# Designing a minibinder against a VCBS repeat-containing protein

The target was a VCBS repeat-containing protein from *Maribellus luteus*, possibly a single domain of it.

Target sequence: MFAQDIEFQKKSLECDFENVIHFSIDESIIADFNGDGINDTAVFRKENKTSGIIIKHGQTEETVSLGFGKDFAHLTDFNWVDFWGLVKDSTTYEMVFNETDILGDTIISLKNPSIVVRKEEAGGGVITLKNGIYIWIHQSD

Starting binder sequence: LDELLEEYKFLRAEYKAARERYREARDSGDADAEELRELRVKQFERRIEARKAFKELRRARQAAQ

The two are predicted to dock like this:
Amino acid sequence: MFAQDIEFQKKSLECDFENVIHFSIDESIIADFNGDGINDTAVFRKENKTSGIIIKHGQTEETVSLGFGKDFAHLTDFNWVDFWGLVKDSTTYEMVFNETDILGDTIISLKNPSIVVRKEEAGGGVITLKNGIYIWIHQSD
Amino acid sequence: LDELLEEYKFLRAEYKAARERYREARDSGDADAEELRELRVKQFERRIEARKAFKELRRARQAAQ
Repeated sequence: MFAQDIEFQKKSLECDFENVIHFSIDESIIADFNGDGINDTAVFRKENKTSGIIIKHGQTEETVSLGFGKDFAHLTDFNWVDFWGLVKDSTTYEMVFNETDILGDTIISLKNPSIVVRKEEAGGGVITLKNGIYIWIHQSD
Repeated sequence: LDELLEEYKFLRAEYKAARERYREARDSGDADAEELRELRVKQFERRIEARKAFKELRRARQAAQ
């Protein structure tokens, strides 16, 4: 990955987040994603024609798989992702649409450190744990 | 508020057009590296402008409540 590519990716994240750390999809992300006080590990994996994110909870050893051909919100894979990151902000935004217009965005609370995934030229979304389930916060046009 | 919304809509449309031009050039395989870089930078700049306009609109909507 060229240095100029990383610079564009970091600026893209800094436009949308105040406390964010850029990672390449080859890098693991370590944070307390489930809020139990013990760091968890997220990895991005490509398998044949699909992809996904695997999160291992450090306290319980529980493994959560997102994508890999299974529904996660409107997604079945993460093949489109160029880079990802760790979001430590306590709030973020969710894009709200109607038929022909953007109504705006809403402010969403983030209780725990969260994962952002991005296509370089677009927004993408945030993955956060809510009520025991990882959910998608949509941030792309 | 109406002027801010129209400004945002304009910049969003400019961003989406620049994004599409970049994607078409990237996916075609015909554009050289310098052309791709220029299109990439332009769509990025348009995105930043659109996002700034949207934040201003959001701030104005909150102040009106």

All structures and effects described here came from a prediction model rather than from measurement, and real binding may differ.

## Candidate 1

The starting design served as the reference. Its lysine 9, on the first helix, formed a salt bridge with target Asp101 and was changed to glutamate. The candidate ranked about the same and was not kept. Glu9 made no steady contact with the target, so the bridge appeared dispensable.

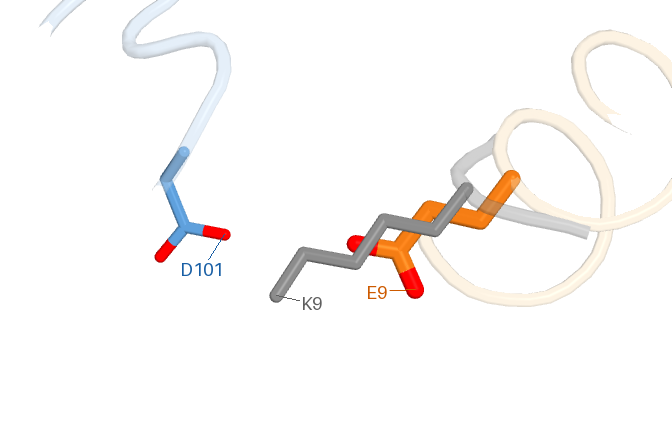
Lysine 9 to glutamate near target Asp101, with the old side chain in gray, the new one in orange and target residues in blue. These views use one predicted model apiece and draw its polar contacts as dashes; a bond that most other predictions lack is treated as absent in the text.

## Candidate 2

The change was arginine 23 to aspartate, on the first helix. Arg23 had lain against target Glu121 and paired with its charge. The modelled interaction got far weaker, and the binder could not be placed reliably. Aspartate probably brought repulsion where there had been attraction.

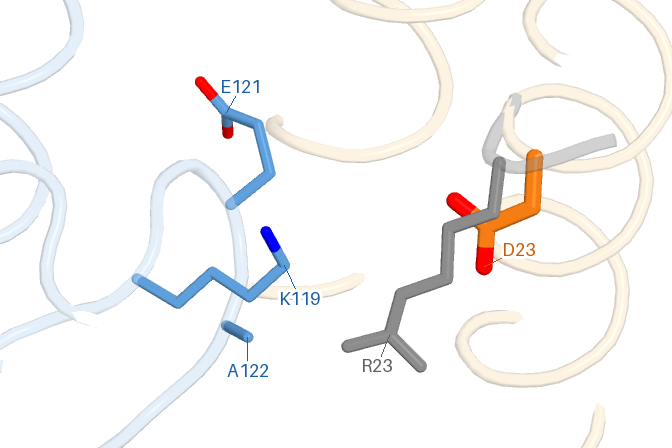
Arginine 23 to aspartate, with target Lys119, Glu121 and Ala122.

## Candidate 3

This candidate combined tyrosine 15 to isoleucine, arginine 37 to leucine and arginine 40 to tyrosine. On the target, Tyr15 had hydrogen-bonded to the Glu121 backbone, Arg37 had hydrogen-bonded to Gln4, and Arg40 had rested on Phe8 while bridging Asp5 and Glu120.

The set ranked far worse, with no dependable binding position. Losing polar and charged groups beside an acidic surface was a plausible cause, though no single change could be blamed.

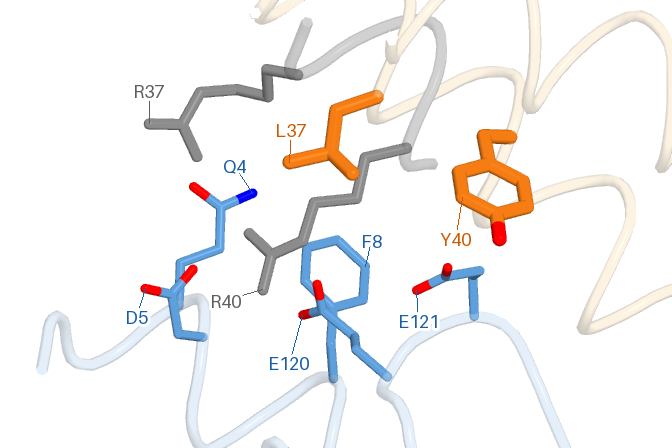
Arginine 40 to tyrosine and arginine 37 to leucine, superimposed on the reference, with target Gln4, Asp5, Phe8, Glu120 and Glu121.

## Candidate 4

The changes were arginine 19 to histidine, arginine 40 to asparagine and arginine 51 to isoleucine. Arg19 had touched target Glu121, and Arg40 had bridged target Asp5 and Glu120. Arg51, on the second helix, had lain against target Cys15 and Tyr93 and paired with Asp16 and Asp105.

Predicted binding was severely impaired, and the placement became uncertain. The combined loss of positive charge may have been responsible.

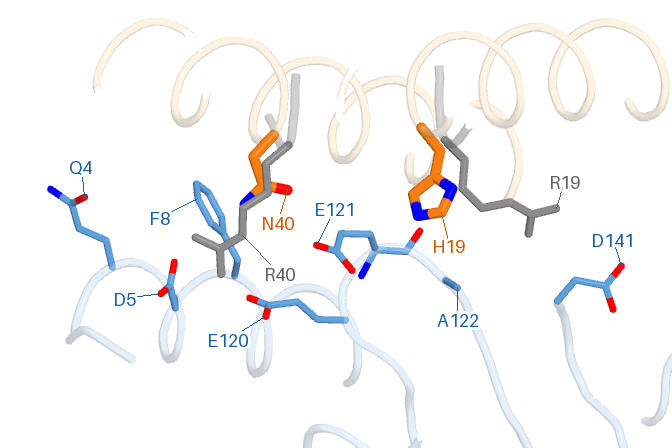
Arginine 40 to asparagine and arginine 19 to histidine, with target residues including Asp5, Glu120 and Glu121.

## Candidate 5

A single change, arginine 51 to asparagine, replaced the side chain that linked target Asp16 and Asp105. It was expected to hurt, and the model settled on no clear arrangement. Asparagine may have been too short to make useful contacts in place of the arginine's.

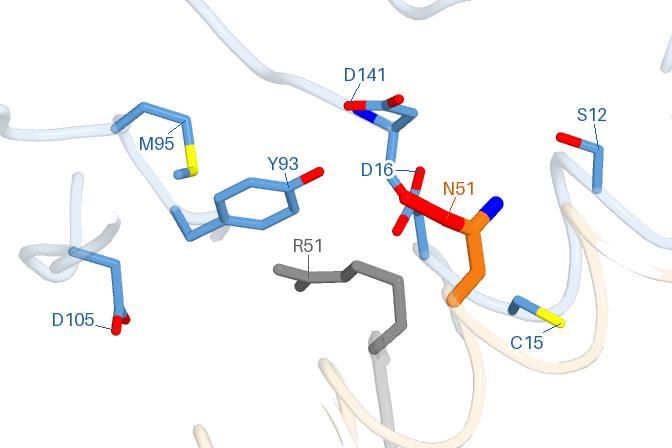
Arginine 51 to asparagine, with target residues including Ser12, Cys15, Asp16 and Asp105.

## Candidate 6

Arginine 12 to alanine was paired with arginine 23 to tyrosine. Arg12 had rested on target Ile102 and formed a salt bridge with Asp141, while Arg23 had paired with target Glu121. This candidate ranked worse and lacked a reliable placement. Neither replacement could form a salt bridge, which probably loosened the first helix's hold.

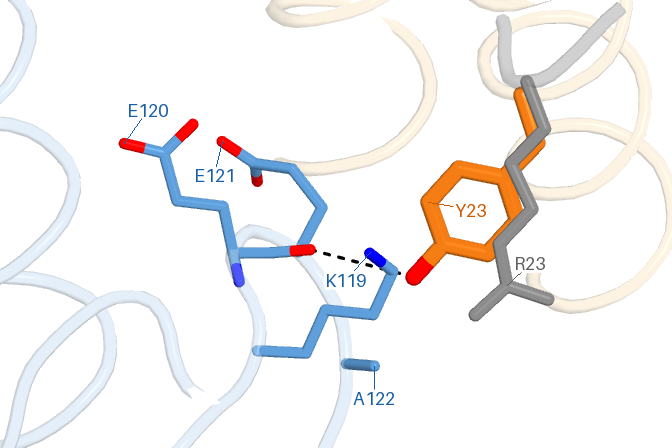
Arginine 23 to tyrosine, with target Lys119, Glu120, Glu121 and Ala122.

## Candidate 7

Lysine 9 to leucine accompanied arginine 23 to tyrosine, at the positions that had bridged target Asp101 and Glu121, respectively. The modelled interaction got weaker, and its geometry was uncertain. Since position 9 had tolerated glutamate, the loss of Arg23 was the likelier cause, although neither change was tested alone.

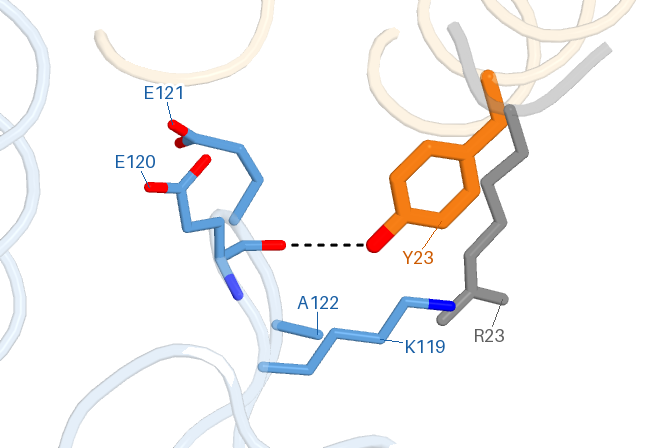
Arginine 23 to tyrosine beside the target loop from Lys119 to Ala122.

## Candidate 8

The change was arginine 12 to histidine, at the contact with target Ile102 and Asp141. Predicted binding was essentially unchanged, and the reference stayed as it was.

His12 lay against target Asp141 and hydrogen-bonded to it, while binder Arg19 gained a salt bridge to the same residue. These contacts may have compensated for the old bridge. Elsewhere, binder Arg37 lost its hydrogen bond to target Gln4.

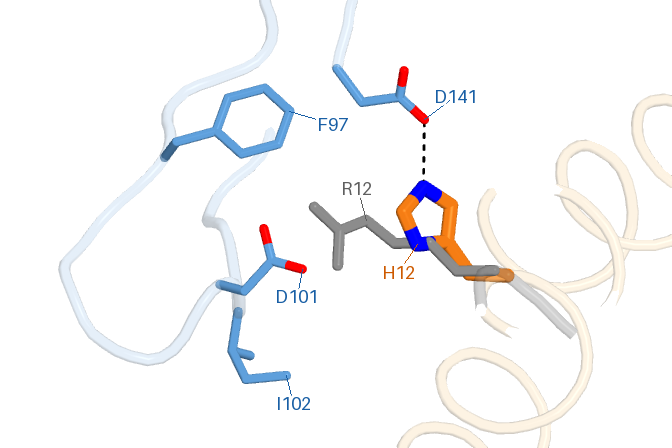
Arginine 12 to histidine, with target Phe97, Asp101, Ile102 and Asp141.

## Candidate 9

The changes were arginine 12 to glutamate and arginine 61 to glutamine. Arg12 had paired with target Asp141, and Arg61, late in the second helix, had hydrogen-bonded to the backbone of target Leu103. Together they were expected to hurt badly, and no trustworthy complex emerged. Repulsion between Glu12 and target Asp141 was plausible, but Gln61 could also have contributed.

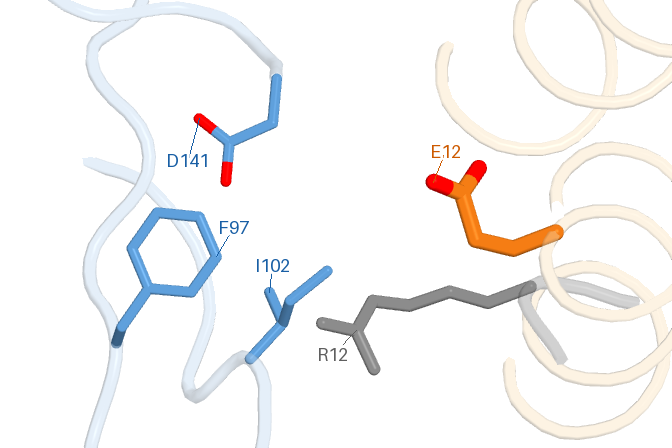
Arginine 12 to glutamate, with target Phe97, Ile102 and Asp141.

## Candidate 10

This candidate carried arginine 23 to glutamate, arginine 51 to glutamate and lysine 55 to glutamate. On the target, Arg23 had paired with Glu121, Arg51 had paired with Asp16 and Asp105, and Lys55 had hydrogen-bonded to the Cys15 backbone.

It ranked far worse, and the binder's position was left unresolved. The added acids were probably repelled by the target's own carboxylates.

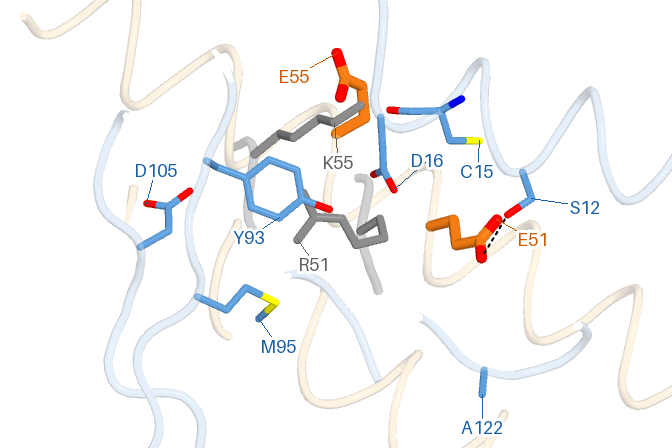
Arginine 51 to glutamate and lysine 55 to glutamate, with target residues including Cys15, Asp16 and Asp105.

## Candidate 11

The changes were arginine 12 to tyrosine, arginine 40 to lysine and arginine 51 to asparagine. The old side chains had formed salt bridges with target Asp141, with Asp5 and Glu120, and with Asp16 and Asp105, respectively. The combination was predicted to impair binding.

Tyr12 hydrogen-bonded to target Asp141 and Lys40 preserved the bridges at its position, but Asn51 only grazed target Cys15 and Asp16. Having ranked worse on its own, Asn51 was the leading suspect.

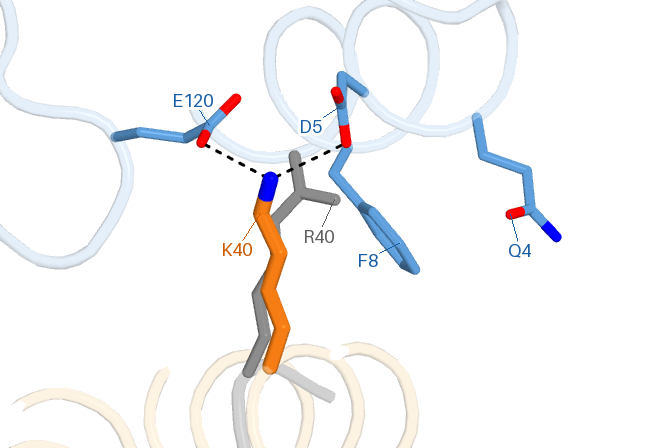
Arginine 40 to lysine, with target Gln4, Asp5, Phe8 and Glu120.

## Candidate 12

The change was arginine 51 to glutamine, again at the residue that touched target Cys15 and Tyr93 and bridged Asp16 and Asp105. The modelled interaction got stronger, and this candidate became the reference.

Gln51 settled against target Ser12 and Cys15, hydrogen-bonding to Asp16 and to both the side chain and backbone of Ser12. Binder Arg47 gained a hydrogen bond to the backbone of target Ala122, while binder Tyr22 and Arg23 packed less against target Glu121. Glutamine is one methylene longer than asparagine, which probably let its amide reach these partners. Fit seemed to matter more than charge here.

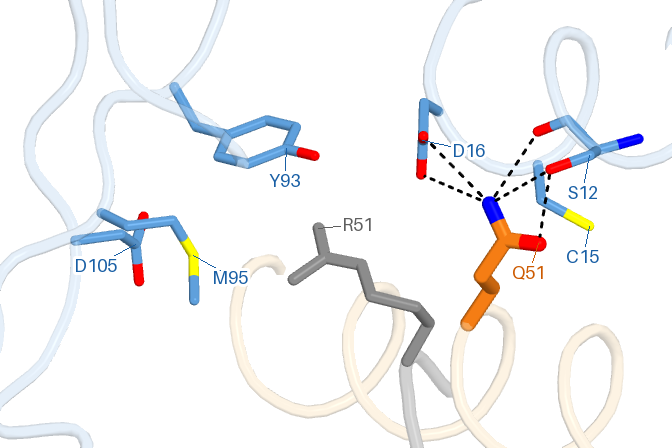
Arginine 51 to glutamine, with target Ser12, Cys15, Asp16, Tyr93, Met95 and Asp105.

## Candidate 13

The changes were phenylalanine 44 to leucine, arginine 47 to lysine and arginine 61 to leucine. In the new reference, Phe44 lay against target Phe8 and Glu120. Arg47 touched target Phe8 and Glu121 and hydrogen-bonded to the Ala122 backbone, while Arg61 paired with target Asp105.

The candidate ranked far worse. The binder shifted, leaving Leu44 on target Phe8 and Lys11, Lys47 on Ser12, Cys15 and Asp16, and Leu61 only brushing Ile102 and Leu103. Losing the arginines' contacts may have caused the shift, but the changes were not separated.

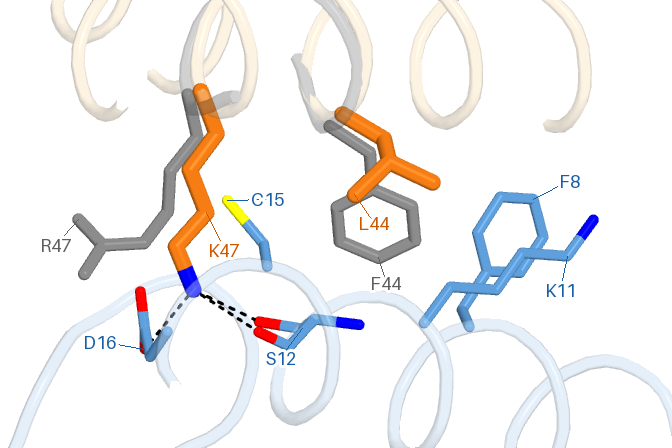
Arginine 47 to lysine and phenylalanine 44 to leucine in superimposed models, with target Phe8, Lys11, Ser12, Cys15 and Asp16.

## Candidate 14

This candidate combined glutamine 43 to tyrosine, glutamine 51 to valine and glutamine 62 to glutamate. Gln43 had lightly touched target Glu121, Gln51 had hydrogen-bonded to target Ser12 and Asp16, and Gln62 had rested on target Ile107.

The modelled interaction got much weaker, and the binder moved. Tyr43 lay against target Glu121 and Glu62 stayed on Ile107, while Val51 kept only the contact with Cys15. Valine's side chain cannot form hydrogen bonds, which offered a likely but unproven explanation.

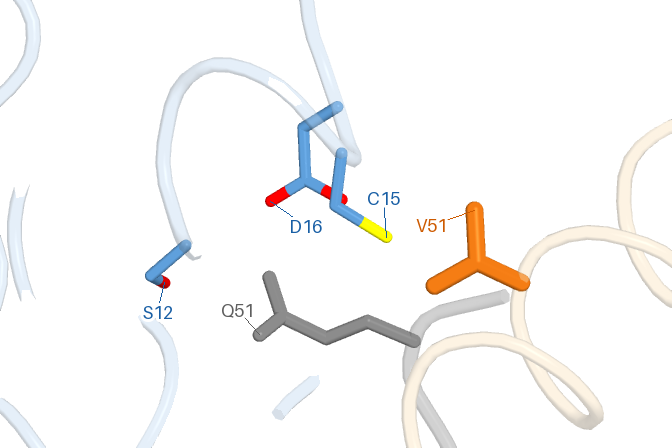
Glutamine 51 to valine, with target Ser12, Cys15 and Asp16.

## Candidate 15

Leucine 5 to tryptophan came with lysine 55 to glutamine. Leu5, early in the first helix, had made no steady target contact, and Lys55 paired with target Glu18 in the reference. The pair was expected to help and was carried forward.

Trp5 reached target Ile102, Gln55 hydrogen-bonded to target Asp16, and binder Arg58 regained a salt bridge with target Asp105. The large ring probably added nonpolar contact while the amide suited the polar patch, though their shares of the gain were unknown.

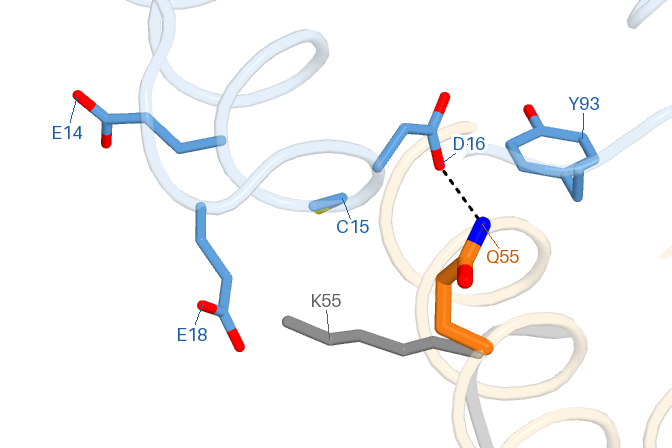
Lysine 55 to glutamine, with target Glu14, Cys15, Asp16, Glu18 and Tyr93.

## Candidate 16

The change was arginine 40 to alanine, at the second-helix position that bridged target Asp5 and Glu120. A large loss of binding was predicted. Ala40 had no steady contact, and the binder sat differently on the target. The positive charge between these acids had apparently anchored the complex.

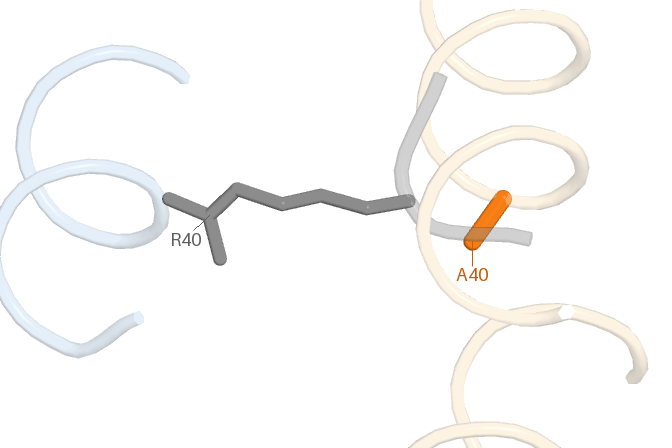
Arginine 40 to alanine in superimposed models.

## Candidate 17

The same link to target Asp5 and Glu120 was altered by arginine 40 to lysine. This candidate ranked better and became the reference.

Lys40 kept the salt bridges, while binder Arg37 came to rest on target Phe2 and paired with Asp5. The slimmer lysine may have made room for this neighbor. The result also suggested that Lys40 had not caused the decline in candidate 11.

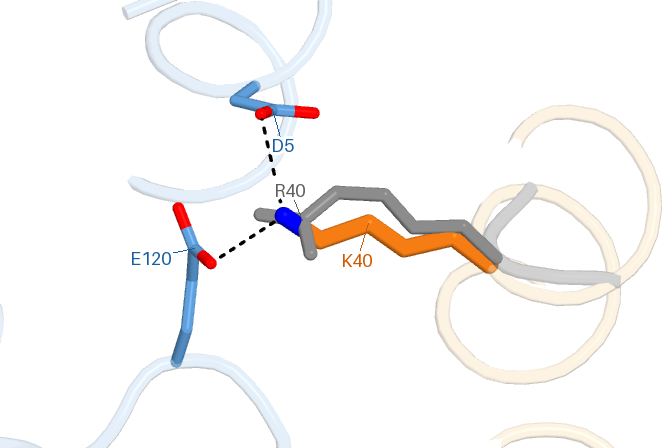
Arginine 40 to lysine, with target Asp5 and Glu120.

## Candidate 18

The changes were tyrosine 15 to histidine, phenylalanine 44 to leucine and leucine 57 to phenylalanine. Tyr15 had lain against target Glu121 and hydrogen-bonded to its backbone. Phe44 had touched target Asp5, Phe8 and Glu120, and Leu57 had no steady target contact. Together the changes were predicted to improve binding, and all were kept.

His15 retained the backbone hydrogen bond, Leu44 stayed on target Phe8 and Glu120, and Phe57 just reached target Asp105. Binder Trp5 gained contact with target Gly104, and binder Tyr8 hydrogen-bonded to target Asp141, although binder Gln62 left target Ile107. Smaller side chains at 15 and 44 may have let the first helix settle closer, but no change could be credited individually.

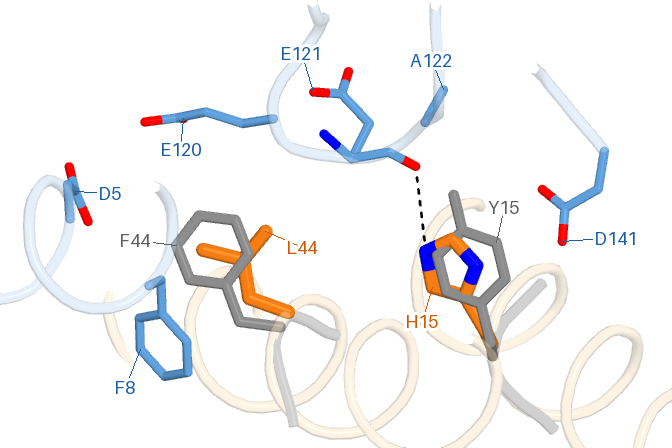
Phenylalanine 44 to leucine and tyrosine 15 to histidine, with target residues including Phe8, Glu120 and Glu121.

## What the predictions favored

Candidate 18 was the best design overall. It ranked far better than the start, and its interface was predicted with confidence.

Final binder sequence: LDELWEEYKFLRAEHKAARERYREARDSGDADAEELRELKVKQLERRIEAQKAFQEFRRARQAAQ

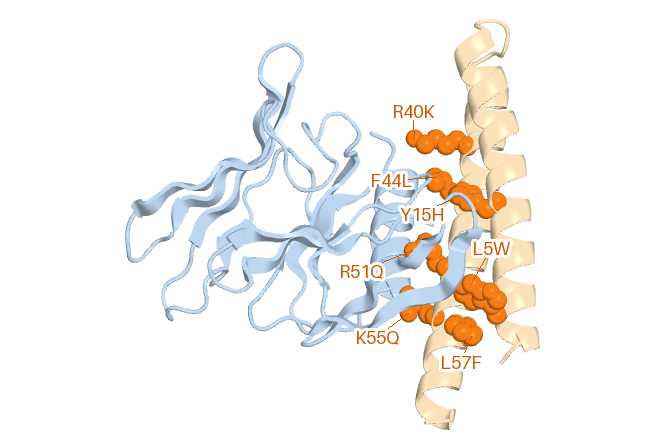
The final complex, with the target in pale blue, the binder in pale orange and side chains that differ from the start as orange spheres.

The predictions favored positive side chains facing the target's acids. Binder position 40 needed a charge between target Asp5 and Glu120, with lysine preferred to arginine, and binder Arg23 was best left paired with target Glu121. Binder Arg37 added a bridge to target Asp5, Arg47 held target Ala122 and Asp141, and Arg58 and Arg61 paired with target Asp105, though none of these was tested alone.

Around target Ser12, Cys15 and Asp16, the model favored a neutral amide with enough reach: glutamine at binder position 51 and, with less direct evidence, at 55. Hydrogen-bond donors suited binder positions 12 and 15, facing target Asp141 and the Glu121 backbone. Nonpolar contact came from binder Val41 and Leu44 on target Phe8, Ile48 on Cys15, Phe54 on Tyr93 and Met95, and Trp5 on Ile102.

The clearest things to avoid were aspartate at binder position 23, alanine at 40 and asparagine at 51. Combinations that put acids at 12 or 51, nonpolar residues at 51, or replaced several interface arginines also ranked worse, whereas position 9 tolerated a reversal of charge.